Designing a minibinder against an actinomycete very short patch repair endonuclease

The surface this binder covers runs from an arginine-rich stretch near the target's N-terminus, across an aromatic patch of phenylalanine and tryptophan, to a neighbouring loop and helix. The target is a very short patch repair endonuclease from Actinomycetes, and the binder has 79 residues. All structures and binding outcomes here are computed predictions, with nothing measured in an assay.

Target sequence: MRGNRRRDTAPEMAVRRLVHTAGLRYRVDYAPLPEMRRRKADLVFTKAKVAVFIDGCFWHGCPEHRQNPKTNAEFWQRKIETNRTRDAAMDQALTESGWTTVRCWEHEEPSRIAAAVIGAVRKASANHSI

Starting binder: QYPYPTEMERRFLRIKYRMQELAGGSPGDFDPDRPEAQALLAEMERFLAEYGPKIDADKPDLLREFYDFYRNPANRRRR

Here is the predicted structure of the unmutated complex.
Amino acid sequence: MRGNRRRDTAPEMAVRRLVHTAGLRYRVDYAPLPEMRRRKADLVFTKAKVAVFIDGCFWHGCPEHRQNPKTNAEFWQRKIETNRTRDAAMDQALTESGWTTVRCWEHEEPSRIAAAVIGAVRKASANHSI
Amino acid sequence: QYPYPTEMERRFLRIKYRMQELAGGSPGDFDPDRPEAQALLAEMERFLAEYGPKIDADKPDLLREFYDFYRNPANRRRR
Repeated sequence: MRGNRRRDTAPEMAVRRLVHTAGLRYRVDYAPLPEMRRRKADLVFTKAKVAVFIDGCFWHGCPEHRQNPKTNAEFWQRKIETNRTRDAAMDQALTESGWTTVRCWEHEEPSRIAAAVIGAVRKASANHSI
Repeated sequence: QYPYPTEMERRFLRIKYRMQELAGGSPGDFDPDRPEAQALLAEMERFLAEYGPKIDADKPDLLREFYDFYRNPANRRRR
């Protein structure tokens, strides 16, 4: 039976292995925009200009796992909203600089995330040729 | 470039996973008075002492904010 989280590879690590096995190479925890050195993406394909973010539901306000804190709700809701605002600003900056972003939730199946990443990189690489 | 995690990444991901597991679906539902929660907070403290400067530079750090919040006695549950 699959699904024992204690025995599974962390979702980000599973994605990295799948993308690597597909023959793609990337940087990890890397700032795609030199003017925003503190803003790192989880995976970065510098040649294809693809930046990948694998967002934790816990901190980024996943729609499927709505944040309903029973204690300290206002404090933690404000922190979640700050993260969402920061994510939107980063996505906009990347788009303005010609980057493609892939933003996925950590709860998604790693194979589905990897397929989205590989697809985005291949598409971006094809457009880059023209 | 690396399909395999570094030692820091392994520890970070273990802490992250345990934090989410103990808190359930929300950071506000974490009960810092449980023995498992106290053990996790101690592990967070050691991790941040060793890797804090790197984590602060690389990942704007909700782990540090979570740790700081729940290590504050004013935010602990009363018995």

Each mutant is made from the best design so far, the incumbent, and compared with it.

The first mutant changes leucine 13 to tryptophan in the binder's first helix, and predicted affinity rises. Leucine lies against the target's Ala10 and Met13, while tryptophan keeps only Ala10. Elsewhere, binder Tyr70 gains a hydrogen bond to target Trp76 and binder Asp58 meets target Asp29. The local contacts alone don't explain the gain. Trp13 is carried forward.

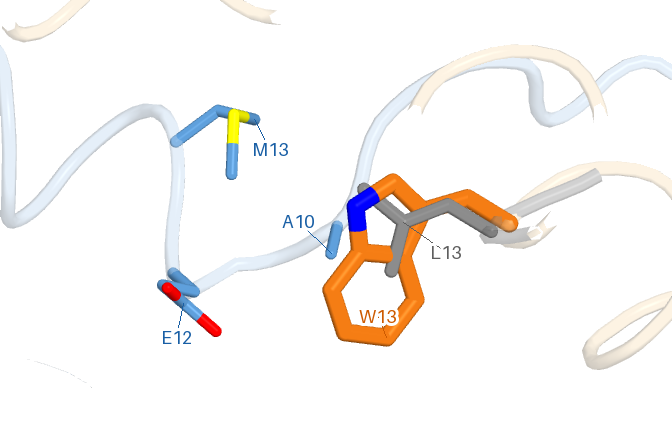
Leucine 13 to tryptophan beside target Ala10, Glu12 and Met13, with the old side chain gray, the new one orange and target residues blue. In every panel, a dashed line is a polar contact in that particular model; the discussion ignores those that don't recur across predictions.

Changing proline 3 to tryptophan together with aspartate 29 to serine, both in binder loops, is predicted to diminish binding. Proline only grazes the target, whereas tryptophan rests against its Arg16, Arg17 and His20. Serine likewise settles against target Lys70, which aspartate merely brushes. Closer contact evidently guarantees nothing, and the cause of the loss is unclear. The incumbent stays.

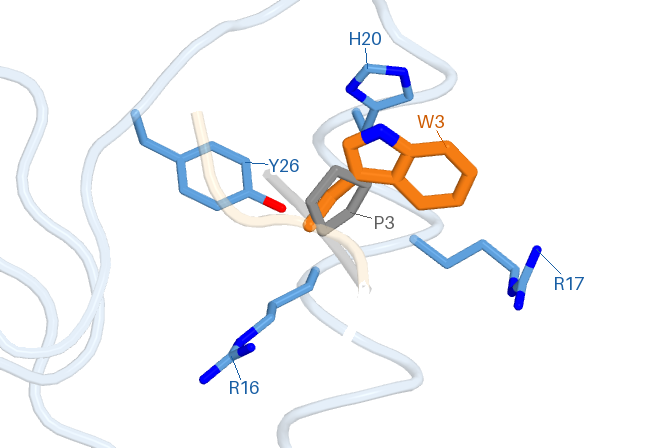
Proline 3 to tryptophan near target Arg16, Arg17, His20 and Tyr26.

With proline 27 to lysine and phenylalanine 69 to tryptophan, the modelled interface deteriorates. Binder Pro27 nestles against the target's Phe58, Trp59 and Trp76, but lysine finds no lasting partner, plausibly because a flexible, charged chain suits this hydrophobic patch poorly. In the binder's third helix, Trp69 keeps target Asn72 and Phe75 but loses Trp76. Either replacement could be responsible, and both are dropped.

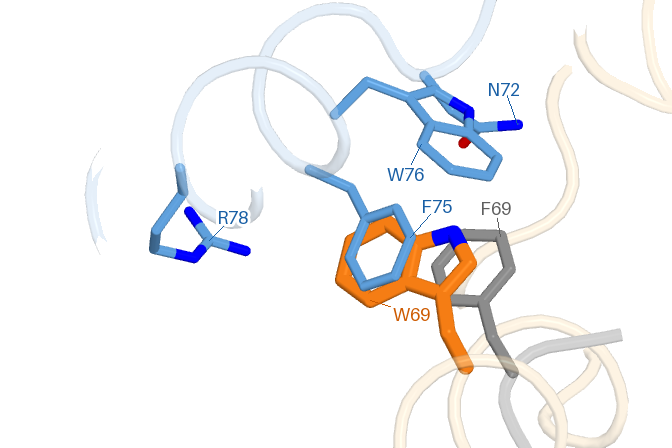
Phenylalanine 69 to tryptophan beside target Asn72, Phe75, Trp76 and Arg78.

Next come proline 5 to lysine and lysine 16 to glutamate, a pair expected to reduce affinity sharply. In the incumbent, Pro5 touches target Met13 and Lys16 forms a salt bridge with target Glu106. The mutant cannot be placed on the target reliably. Turning that salt bridge into a repulsion is a likely cause, though the proline replacement may contribute. Neither is kept.

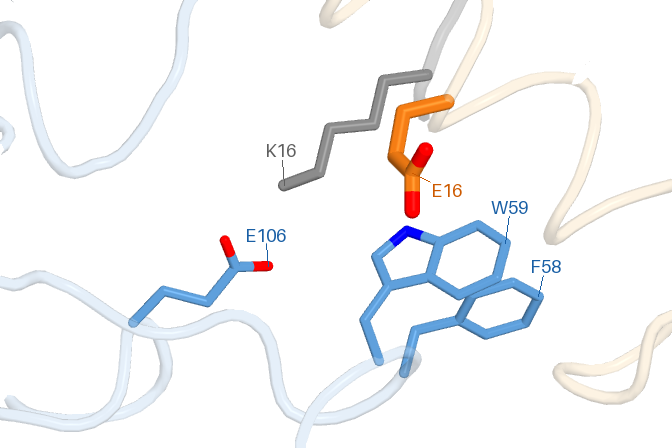
Lysine 16 to glutamate, with the mutant laid onto the earlier pose, near target Phe58, Trp59 and Glu106.

Phenylalanine 69 to tyrosine, on its own, leaves predicted affinity about level. The ring still meets the target's Asn72, Phe75 and Trp76, and the new hydroxyl adds a hydrogen bond to Asn72. An exposed hydrogen bond often earns little, since it displaces one to water. Phenylalanine remains.

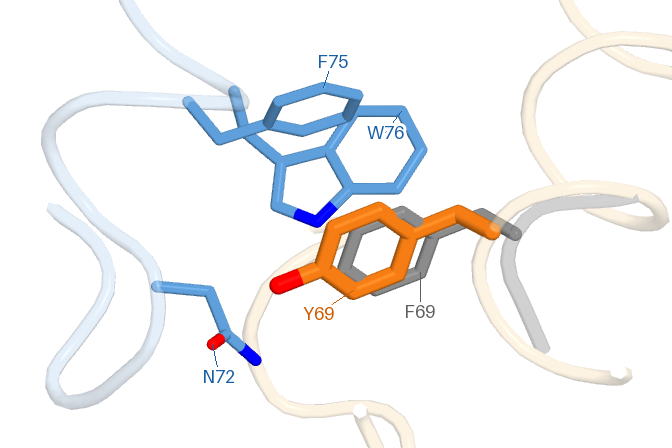
Phenylalanine 69 to tyrosine among target Asn72, Phe75 and Trp76.

A mutant combining proline 3 to leucine, serine 26 to asparagine and leucine 62 to phenylalanine is predicted to stabilize the complex. Where proline only skims the surface, Leu3 lies against target Arg17 and His20 and hydrogen-bonds to Arg17 through its backbone, which has an NH that proline lacks. The adjacent Tyr2 gains hydrogen bonds to target Arg16 and His20.

In the binder's loop after the first helix, Asn26 turns serine's glancing contact into a hydrogen bond to the target's Asn68 backbone and packing against its Pro69. Phe62, in the third helix, meets target Trp59 as leucine does. The credit cannot be divided, and all three replacements join the incumbent.

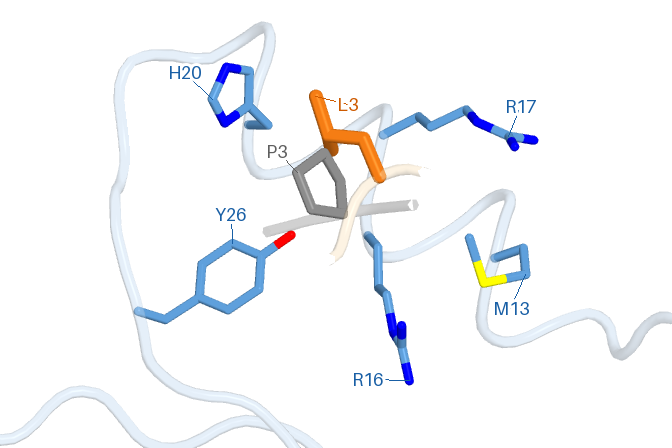
Proline 3 to leucine near target Met13, Arg16, Arg17, His20 and Tyr26.

Methionine 19 to glutamine, in the first helix, makes little difference to predicted binding. Methionine touches the target's Phe58 and Trp59, and glutamine retains only Phe58. This position seems to tolerate a polar side chain of similar length, but Met19 stays.

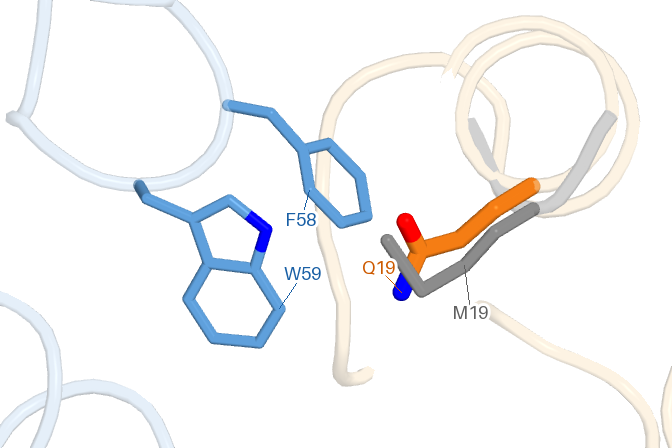
Methionine 19 to glutamine next to target Phe58 and Trp59.

The modelled interface also holds steady with lysine 59 to isoleucine in the third helix. Neither side chain has a consistent target partner here. Other contacts are traded: binder Asp61 gains a salt bridge to target Arg86, for instance, while binder Pro27 loses target Trp59. Lysine is retained.

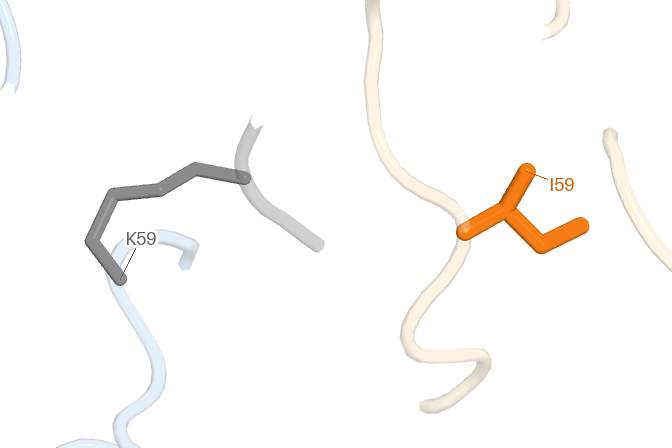
Lysine 59 to isoleucine, with the old binder laid onto the new pose and no target residue close enough to draw.

When glutamate 9 to valine is paired with arginine 14 to glutamine, both in the first helix, predicted affinity falls steeply. Binder Glu9 forms a salt bridge with target Arg16, which valine cannot do. Binder Arg14 lies along the target's Arg6 and Asp8, despite sharing the former's charge, and makes a backbone hydrogen bond with Arg7. No trustworthy bound arrangement emerges for the mutant, so it is discarded. The lost salt bridge is a reasonable suspect, but is not tested alone.

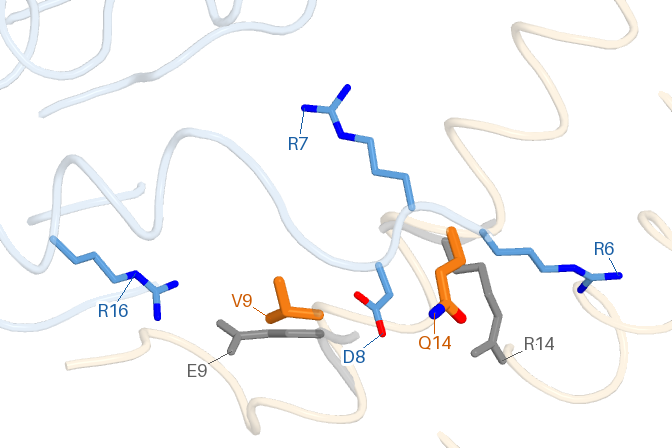
Arginine 14 to glutamine and glutamate 9 to valine, laid onto the earlier pose, near target Arg6, Arg7, Asp8 and Arg16.

Leucine 3 to tyrosine with asparagine 26 to leucine is predicted to destabilize the complex. Tyr3 touches target Arg16 and His20 but gives up leucine's packing and backbone hydrogen bond with Arg17, and binder Tyr2 loses its bond to His20. Leu26 leans on target Gln67, leaving Pro69 and the hydrogen bond to Asn68 behind. Both mutants with a large aromatic at position 3 fare poorly, which hints at a size limit, although each carries another replacement. The incumbent stands.

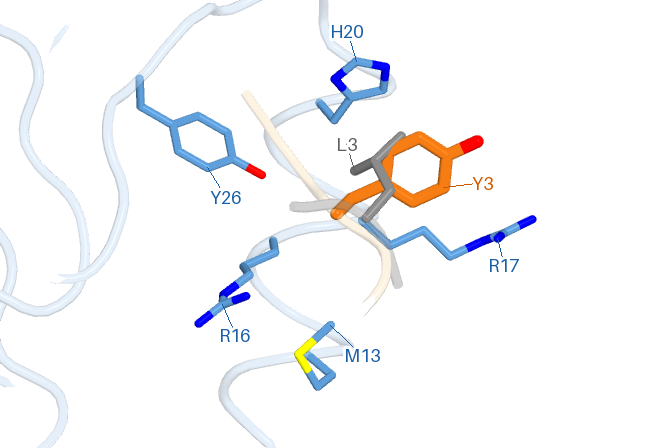
Leucine 3 to tyrosine near target Met13, Arg16, Arg17, His20 and Tyr26.

Aspartate 58 to proline, near the start of the third helix, is expected to leave affinity essentially unchanged. The binder's aspartate sits close to the like-charged target Asp29, whereas proline rests against target Lys40. Binder Asp61 also gains a salt bridge to target Arg38. Removing the repulsion is apparently not enough, and proline is not adopted.

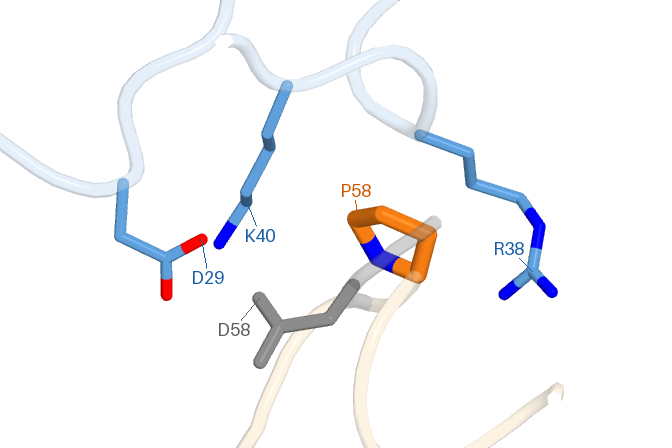
Aspartate 58 to proline near target Asp29, Arg38 and Lys40.

The modelled interface deteriorates with arginine 14 to alanine, glutamine 20 to arginine and aspartate 56 to leucine. Ala14 loses arginine's contacts with the target's N-terminal stretch. Arg20, in the first helix, exchanges glutamine's contact with target Phe58 for a salt bridge to Glu106, while loop residue 56 hardly reaches target Arg38 in either form. The whole binder shifts, and its Trp13 leaves target Asp8 and Thr9. The new salt bridge may not repay that disturbance, and none of the three is kept.

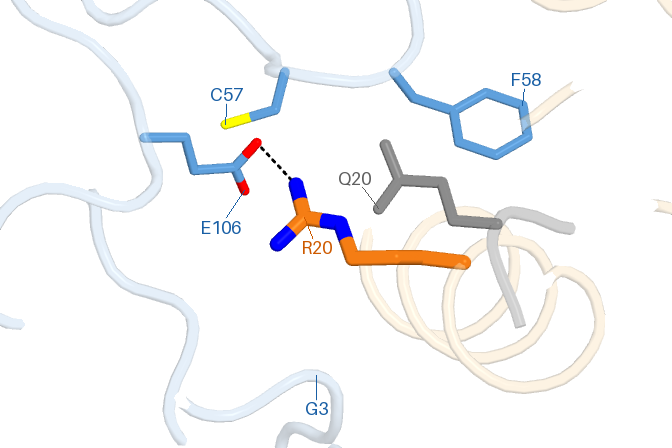
Glutamine 20 to arginine near target Gly3, Cys57, Phe58 and Glu106.

Alanine 57 to aspartate, phenylalanine 62 to valine and phenylalanine 69 to proline, all in the third helix, are together predicted to diminish binding severely. Ala57 only brushes target Arg38 and Lys40, but Phe62 covers target Trp59 and Phe69 meets Asn72, Phe75 and Trp76. The mutant's position on the target is too uncertain to read contacts from. Removing two rings from the aromatic patch, with a proline that may disrupt the helix, probably accounts for the loss. The mutant is dropped.

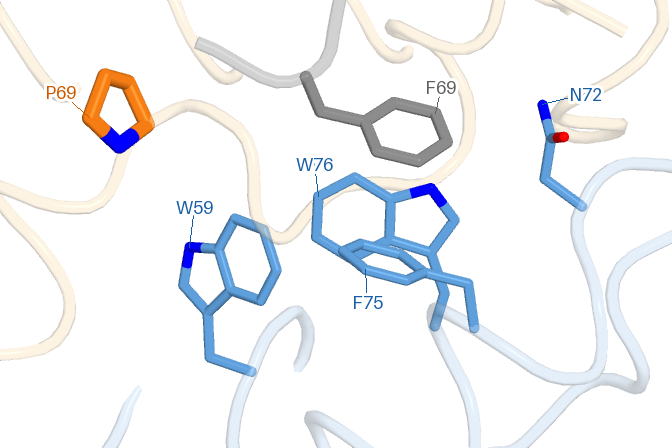
Phenylalanine 69 to proline, laid onto the earlier pose, near target Trp59, Asn72, Phe75 and Trp76.

For arginine 14 to glutamate with phenylalanine 69 to leucine, predicted affinity scarcely moves. Glu14 loses arginine's steady contacts with the target's N-terminal stretch, while Leu69 keeps target Asn72, Phe75 and Trp76. This suggests that position 69 need not be aromatic and that Arg14 is dispensable. It also strengthens the suspicion that losing Glu9 is what harms the earlier pair. The incumbent is unchanged.

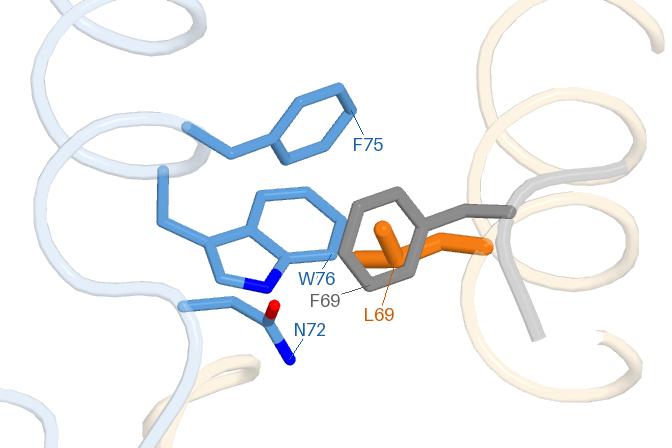
Phenylalanine 69 to leucine among target Asn72, Phe75 and Trp76.

Aspartate 58 to glutamine plus proline 60 to glutamate, both early in the third helix, is expected to enhance affinity greatly. Instead of sitting near target Asp29, Gln58 hydrogen-bonds to the target's Asn83, through both backbone and side chain, and to Asp87, while lying against Arg86. Glu60 trades proline's contact with target His60 for a salt bridge to Arg38.

Around target Trp59, binder Phe12 and Lys16 move in as Met19, Pro27 and Phe66 lose touch. Since proline at 58 also removes the negative charge without benefit, the new polar bonds seem a better explanation than relief of repulsion, though the two replacements cannot be separated. Both enter the incumbent.

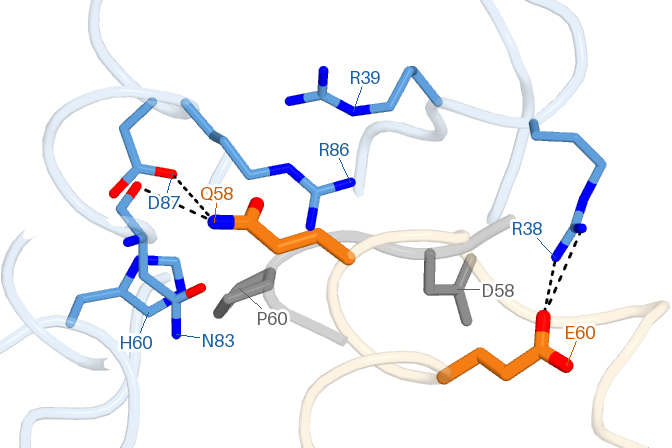
Aspartate 58 to glutamine and proline 60 to glutamate, with the old binder laid onto the new pose, near target Arg38, Arg39, His60, Asn83, Arg86 and Asp87.

Alanine 57 to valine has no appreciable effect on predicted binding. Both residues touch target Arg38 and share a backbone hydrogen bond with it, and valine also reaches Arg39. A main-chain bond needs no particular side chain, which may explain the tie. Alanine stays.

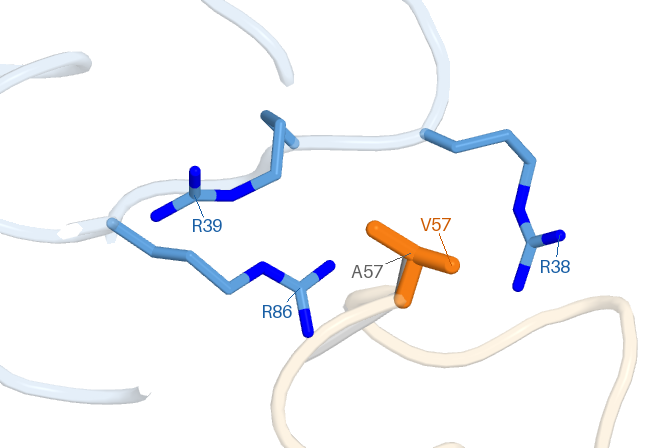
Alanine 57 to valine beside target Arg38, Arg39 and Arg86.

With asparagine 26 to glutamine, the modelled interface is about as good as before. In this incumbent, asparagine hydrogen-bonds to target Gln67 and touches Pro69 as well. The longer glutamine still lies against Gln67 but bonds to the target's His65 backbone, apparently an even exchange. Asn26 is retained.

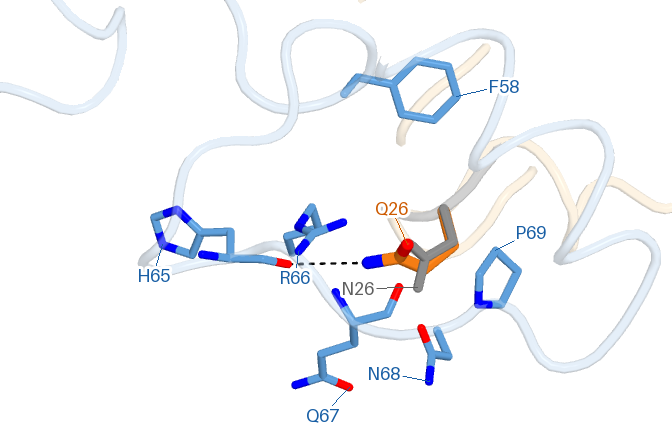
Asparagine 26 to glutamine near target Phe58, His65, Arg66, Gln67, Asn68 and Pro69.

The best design overall is therefore the mutant that introduces Gln58 and Glu60, which also carries Leu3, Trp13, Asn26 and Phe62. Its interface is modelled with confidence, and it is predicted to bind far better than the starting design.

Final binder: QYLYPTEMERRFWRIKYRMQELAGGNPGDFDPDRPEAQALLAEMERFLAEYGPKIDAQKEDFLREFYDFYRNPANRRRR

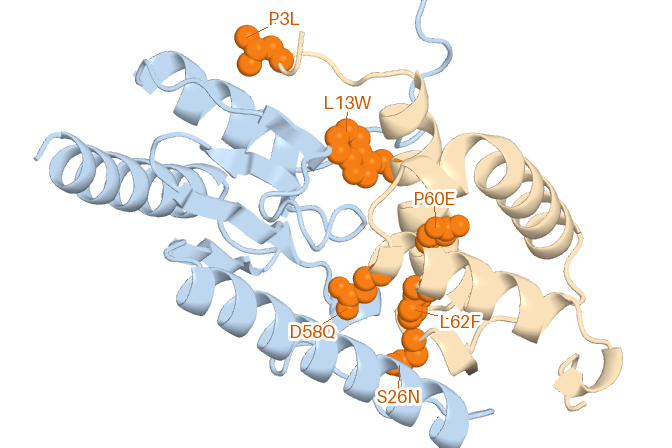
The final complex, with the target pale blue, the binder pale orange and side chains that differ from the start as orange spheres.

The predictions favor a binder that covers the target's Phe58, Trp59, Phe75 and Trp76 with hydrophobic side chains. Binder Pro27, Phe62, Phe66 and Phe69 do much of this, with tyrosine or leucine apparently acceptable at 69. Toward the target's N-terminus, they favor tryptophan at 13 and leucine at 3, whose backbone bonds to target Arg17.

Around that core, they favor matched polar partners: binder Glu9 for target Arg16, Lys16 for Glu106, Glu60 for Arg38, Gln58 for Asn83 and Asp87, and an amide at 26 for the loop around Gln67. Binder positions 14, 19, 57 and 59 show some latitude. The replacements to be wary of, all inferred from combined mutants, are those that remove the salt bridges at 9 or 16, put large aromatics at 3, place lysine at 27, or strip the rings from 62 and 69 together.